Q: What surface of the target does this antibody Fv cover?

A: It covers a patch of the ribonuclease P protein component from a Verrucomicrobiota bacterium, where hydrophobic strand residues lie among arginine and lysine side chains from helices and loops. All structures here are computed, and the outcomes are judged from their interfaces rather than measured.

Q: Here are the sequences, numbered sequentially along each chain.

Target: MPAEERERYRFPKACRLSRSIEFQLVRQAGKAWTGRHLVLAVLVRADTDRPHLGIVTTRKVGTAVIRNRIRRRIREIFRLHQFELISGIWLVTIARMSAATARFKDLERDWLRLAERASILARS

Starting Fv: VH: EVQLVESGGGLVKPGGSLRLSCAASGFTFSDYAMHWVRQTPEKRLEWVATITGNGGSTYFPDSVKGRFTISRDNAKNSLYLQMNSLRAEDTAVYYCARDNIGFANLIILEMDVWGQGTTVTVSS VL: DIVMTQTPLSLSVTPGQPASISCKSSQRLVDKNGNNPLNWYLQKPGQSPQLLIYYNSNRYSGVPDRFSGSGSGTDFTLKISRVEAEDVGVYYCMQYYQLPPTFGGGTKVEIK

The predicted pose of the binder on its target:
Amino acid sequence: MPAEERERYRFPKACRLSRSIEFQLVRQAGKAWTGRHLVLAVLVRADTDRPHLGIVTTRKVGTAVIRNRIRRRIREIFRLHQFELISGIWLVTIARMSAATARFKDLERDWLRLAERASILARS
Amino acid sequence: EVQLVESGGGLVKPGGSLRLSCAASGFTFSDYAMHWVRQTPEKRLEWVATITGNGGSTYFPDSVKGRFTISRDNAKNSLYLQMNSLRAEDTAVYYCARDNIGFANLIILEMDVWGQGTTVTVSS
Amino acid sequence: DIVMTQTPLSLSVTPGQPASISCKSSQRLVDKNGNNPLNWYLQKPGQSPQLLIYYNSNRYSGVPDRFSGSGSGTDFTLKISRVEAEDVGVYYCMQYYQLPPTFGGGTKVEIK
């Protein structure tokens, strides 16, 4: 992979939602779309110029090992597609129980269809 | 522990009014759309009302529209059903139920937690 | 309104044997993603309904894998691979493709 392409795929910690108030704002003021494996929630943010990602995996989804695997796979999907997204958004991806047994390709397809329905895919 | 407890059922005459309450605990109430579903004496289940987590939207079937009002007090973790102009066909056990996924303006109708029900009898 | 028709009305099953419950809708329940917005609920004697299956084939948390939902279009099936005593009750399908969401009439499952 060219060094420039690898740098484009980086996902810095500053673009991660981690605080409970940030997730609360998305739940209260954002809009959400449901798929088979995932829920995608979007809050428009005028104070940021790149997408931010939060991930939710509840205990209902599985063990800590299973939840960590799901989070890693969701981060990878975001890392691969982040430059296809419009700017100025906080994006929360919530795993449904079926995410625990889904193939990566099925999670990625679900995520991309939700992003399209949410009108957050950039044209280029 | 997620719990929903209904109250306020009773005997009323046709044309009368009754107000049902549902006390919620064990989850962030304001995140979740809430529903009322009734079960007739013939054991048929009928959806009666839905309200978004933020209270911004309400929905009813034609059979109760204009007679029933759904409301919530998020500070008190309480859901209400105001029933006016009651008819004999409104006789049922009334359940409150929670949506499976909590976003303040999302409705899924995957009702995962139900209360024990409260009985309403409309009779002369 | 979408009419949901369940068959049979009641079912008497020897413990350990399979059971199958049919739910038919008056119109197609296929969303834009090709999925089927249909739930299955169980109401055990003296209890409120509990969610078993959502989105046609997804088991809810804690539901045993002997329960499976399938079907598409207008024809949906709940299967219990080996019926146990705790499975006794009334089973309801519910569509949530459009408002108003509507329930089937119920199928009573008993042990003989």

VL Asn33, in CDR-L1, grazes target Arg113 and Arg117. How does Asn33→Asp look for binding?

A: Unremarkable, with predicted binding about unchanged. Asp33 forms a salt bridge with Arg117 and rests against Arg113, with a backbone hydrogen bond, yet these contacts bring no clear gain. The starting Fv remains the parent, meaning the best design so far.

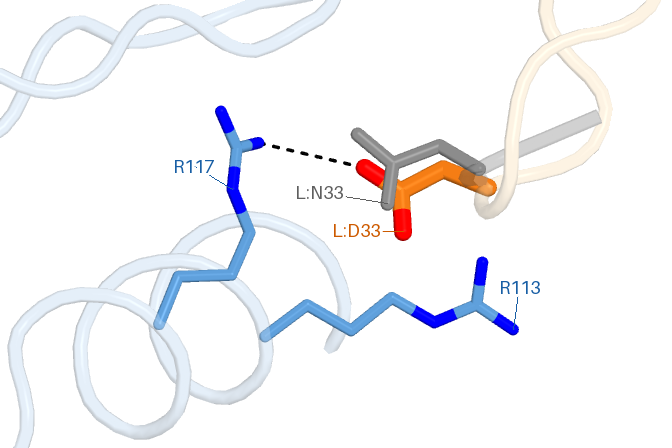
VL Asn33→Asp is shown with target Arg113 and Arg117, the old side chain gray, the new one orange and target residues blue. Here and below, any dashes link polar atoms that lie close in one sampled model; a bond that most other predictions lack is treated as absent in the text.

Q: VH Phe103, in CDR-H3, lies against target Val26, Arg27, Ala41 and Ile94. What is the predicted binding consequence of VH Phe103→Ile + VL Asn33→Asp?

A: Improvement. Ile103 contacts target Arg27, Ala32 and Ile94, while Asp33 again pairs with Arg117. Since Asp33 alone changes little, the smaller, branched isoleucine may suit this hydrophobic patch better, though the gain could need both mutations. This candidate becomes the parent.

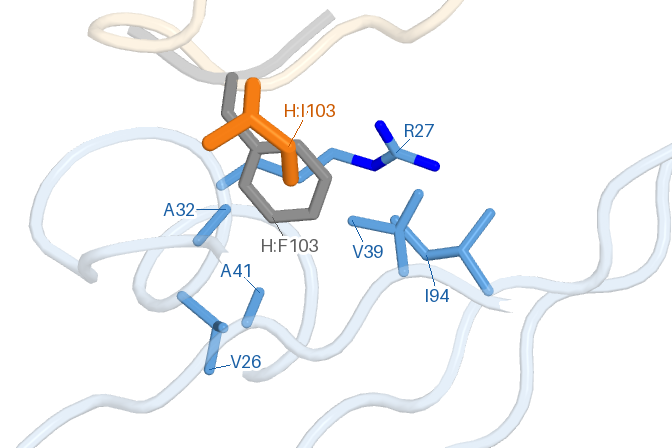
VH Phe103→Ile is shown among target Val26, Arg27, Ala32, Val39, Ala41 and Ile94.

Q: VL Asn35, in CDR-L1, only brushes target Arg36. Is VH Ile103→Phe + VL Asn35→Asp likely to make the binder stickier?

A: No, likely less sticky, so the parent stays. Phe103 regains target Val26 and Ala41, and Asp35 makes a salt bridge with Arg36. The decline despite these added contacts fits a preference for isoleucine, but Asp35 could share the blame.

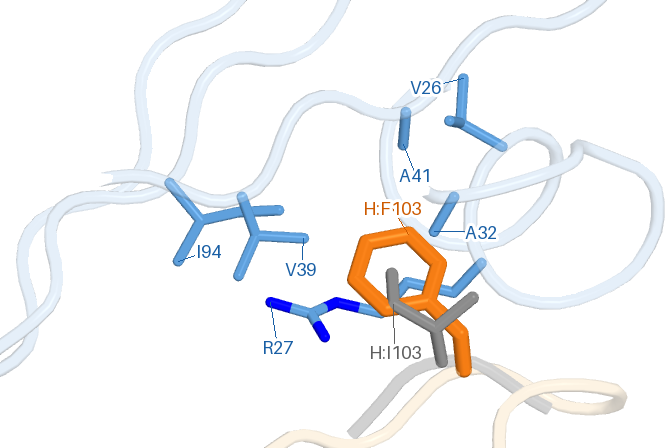
VH Ile103→Phe is shown among target Val26, Arg27, Ala32, Val39, Ala41 and Ile94.

Q: VH Ile108, in CDR-H3, skims target Thr34 and Arg96, while VL Asn56, in CDR-L2, has no consistent target contact. Does VH Ile108→Thr + VL Asn56→Ala make a weaker binder?

A: No, a stronger one is predicted, and both mutations carry forward. Thr108 only skims Thr34, and Ala56 finds no steady partner. Elsewhere, VH Ser30 gains hydrogen bonds to target Gln28, so the Fv may settle differently. Neither mutation can be credited alone.

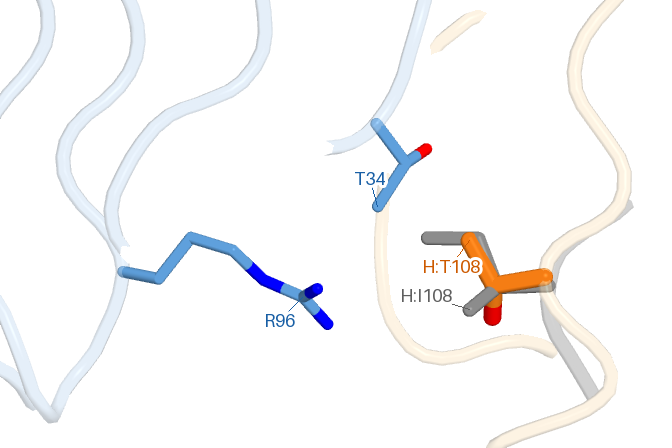
VH Ile108→Thr is shown beside target Thr34 and Arg96.

Q: VL Tyr97, in CDR-L3, makes no lasting contact with the target. What is the expected affinity change for Tyr97→Leu?

A: An increase is expected, making this candidate the parent. Leu97 has no lasting contact either, so the contacts do not explain the gain.

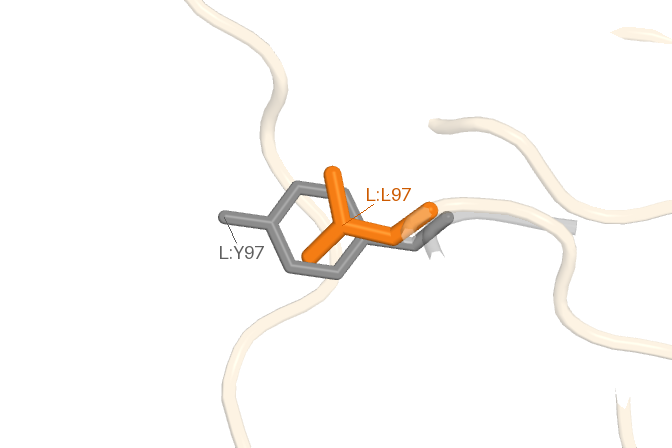
VL Tyr97→Leu is shown with no target residue near enough to draw.

Q: VL Asn36, in CDR-L1, lightly touches target Arg36. How would you characterise the impact of Asn36→Ser on the bound state?

A: The modelled bound state is essentially unaltered, and the parent stays. Serine keeps the same marginal contact, which probably contributes little with either small polar residue.

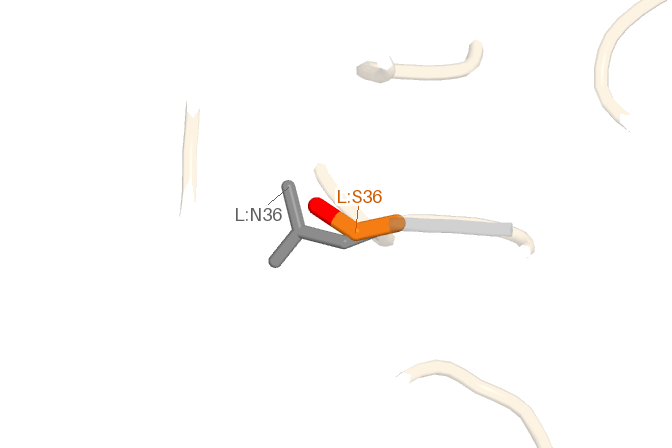
VL Asn36→Ser is shown with no target residue in drawing range.

Q: In this parent, VL Tyr60 of CDR-L2 just reaches target Lys60. How does Tyr60→Phe look for binding?

A: Unremarkable, with computed binding much the same. Phe60 leans on target Met97, and the tyrosine hydroxyl appears dispensable. The parent keeps Tyr60.

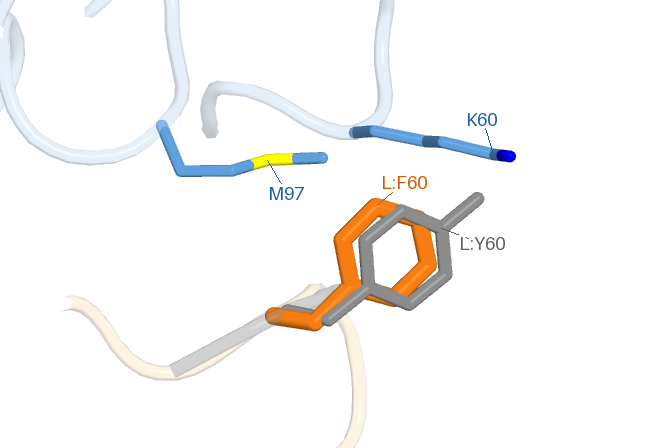
VL Tyr60→Phe is shown near target Lys60 and Met97.

Q: VL Tyr55, in CDR-L2, lies over target Gly35 and Arg36, with a backbone hydrogen bond to the latter. Briefly, what is the binding consequence of Tyr55→Arg?

A: A steep predicted decline, so Tyr55 stays. The candidate cannot be placed reliably on the target, leaving its contacts unknown. Plausibly, it loses the ring's packing and brings positive charge to a surface already rich in arginine.

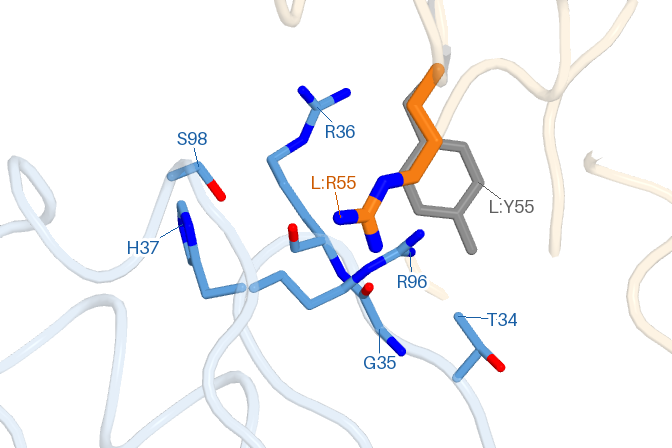
VL Tyr55→Arg is laid onto the parent's pose, with target Thr34, Gly35, Arg36, His37, Arg96 and Ser98.

Q: VL Ser61, in CDR-L2, sits against target Lys60 and Met97, and VL Asn36 still grazes target Arg36. Is VL Asn36→Trp + VL Ser61→Trp likely to be stickier?

A: No, likely about unchanged, and neither is kept. Trp61 touches the same residues as serine, Trp36 has no steady partner, and VL Tyr55 loses its backbone hydrogen bond to target Arg36. The extra bulk seems to offer no net benefit.

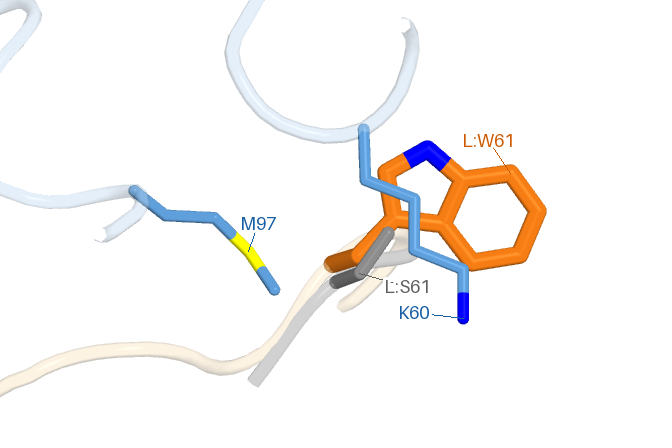
VL Ser61→Trp is shown beside target Lys60 and Met97.

Q: VL Arg59, in CDR-L2, has glancing contact with target Met97. Does Arg59→Leu weaken the binder?

A: No, predicted binding is about the same, so the parent stands. Leu59 remains at the fringe of Met97. Framework residue VL Tyr54 gains packing against Met97 and a hydrogen bond to its backbone, apparently without much effect.

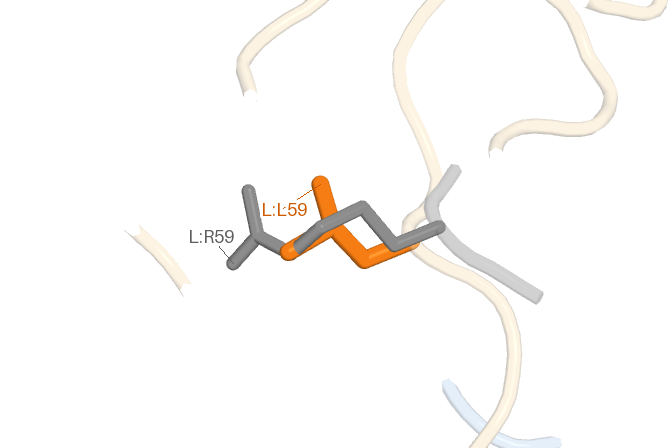
VL Arg59→Leu is shown with no target residue close enough to include.

Q: Returning to VL Asn36 by target Arg36 and VL Ser61 against target Lys60 and Met97, what affinity change is expected for Asn36→Trp + Ser61→Asp?

A: A predicted decrease, so both are dropped. Asp61 keeps serine's neighbours but forms no salt bridge with Lys60. Trp36 again lacks steady contact, and VL Asn35 and Tyr55 lose hydrogen bonds to target Arg36. Because Trp36 is tolerated alongside Trp61, aspartate is the likelier cause, at least in this pairing, perhaps through the cost of partly burying an unpaired charge.

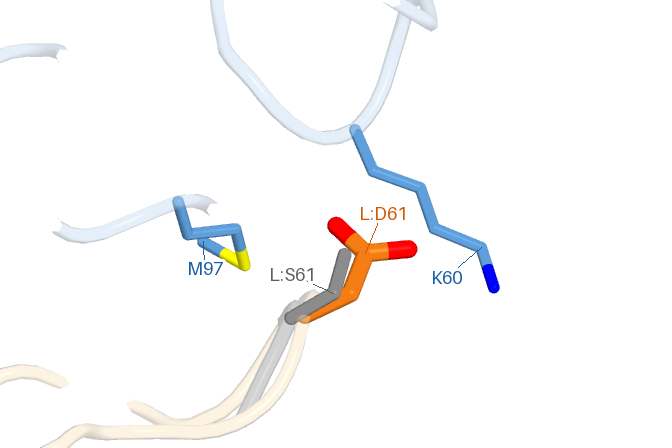
VL Ser61→Asp is shown with target Lys60 and Met97.

Q: VH Asn100, in CDR-H3, makes faint contact with target Arg96. How does Asn100→Ser affect the bound state?

A: The modelled bound state is stabilised, and Ser100 joins the parent. Its contact with Arg96 stays faint, while VL Tyr54 gains packing against target Met97. That packing also appears with VL Arg59→Leu without benefit, so the contacts leave the reason unclear.

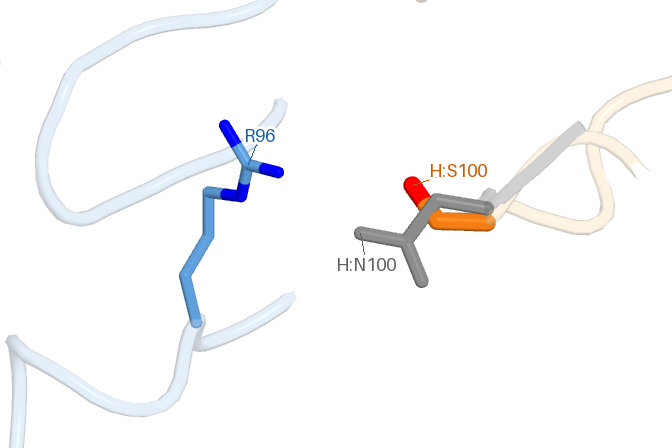
VH Asn100→Ser is shown next to target Arg96.

Q: VH Arg98, in CDR-H3, sits near the like charge of target Lys60. How does Arg98→Trp look for binding?

A: Very poor; predicted binding deteriorates sharply, and Arg98 stays. Trp98 scarcely reaches Lys60. VH Asp31 gains a salt bridge with target Arg27, but VH Gly102 and Asn105 lose hydrogen bonds to target Arg27 and Gly30 respectively, and VH Ala104 loses its packing against target Gln28. Arginine may support the shape of CDR-H3, outweighing any repulsion.

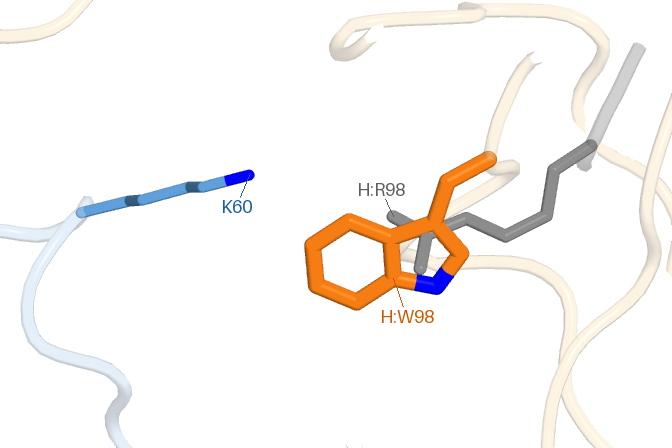
VH Arg98→Trp is shown near target Lys60.

Q: VH Thr108 brushes target Thr34, and VL Ser61 still meets target Lys60 and Met97. What is predicted for binding with VH Thr108→Asn + VL Ser61→Arg?

A: Decline. Asn108 rests against Thr34 and hydrogen-bonds to it, but Arg61 loses Met97, and VH Asp112 loses its salt bridge with target Lys60. A positive charge beside that lysine may disturb the pairing, though the two mutations cannot be separated. The parent stays.

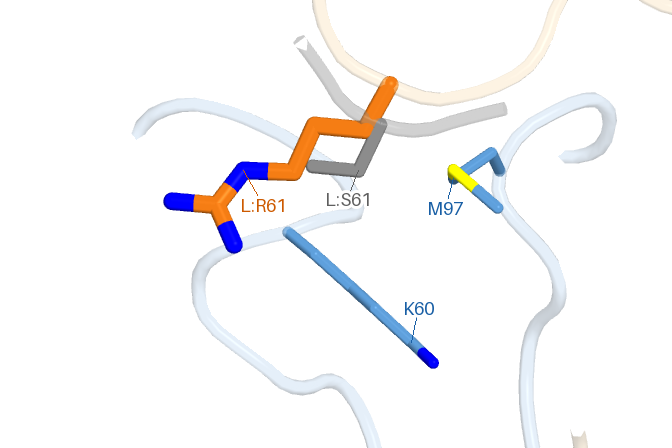
VL Ser61→Arg is shown alongside target Lys60 and Met97.

Q: Which design is best overall?

A: The one carrying VH Asn100→Ser + Phe103→Ile + Ile108→Thr and VL Asn33→Asp + Asn56→Ala + Tyr97→Leu. It is predicted to bind far better than the starting Fv, with a confidently modelled interface.

Final Fv: VH: EVQLVESGGGLVKPGGSLRLSCAASGFTFSDYAMHWVRQTPEKRLEWVATITGNGGSTYFPDSVKGRFTISRDNAKNSLYLQMNSLRAEDTAVYYCARDSIGIANLITLEMDVWGQGTTVTVSS VL: DIVMTQTPLSLSVTPGQPASISCKSSQRLVDKDGNNPLNWYLQKPGQSPQLLIYYASNRYSGVPDRFSGSGSGTDFTLKISRVEAEDVGVYYCMQYLQLPPTFGGGTKVEIK

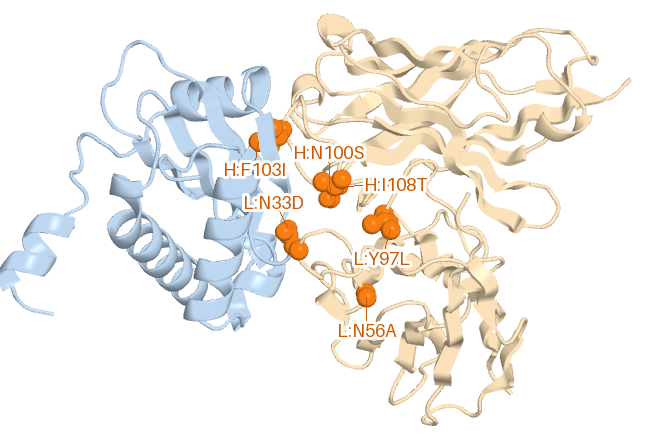
The whole final complex is shown with the target pale blue, the binder pale orange and side chains that differ from the start as orange spheres.

Q: What does this target want from a binder?

A: The predictions favor aliphatic CDR-H3 side chains on the target's strands: VH Ile101 on Val39, Ile103 on Ala32 and Ile94, and Leu106 on Ala32. Hydrogen bonds from CDR-H3 and CDR-H1 hold target Arg27, Gln28 and Gly30. Acidic residues meet the basic ones, VH Glu110 with target Arg96, VH Asp112 with Lys60 and VL Asp33 with Arg117, although a new salt bridge alone need not help.

On VL, they favor aromatic Tyr54 against target Arg96 and Met97, and Tyr55 against target Gly35 and Arg36, with polar VL Asn35, Ser57 and Asn58 also engaging that arginine. Away from close contact, they prefer the smaller VH Ser100 and VL Leu97. They argue against arginine at VL 55, tryptophan in place of VH Arg98 and, less certainly, either charge at VL 61.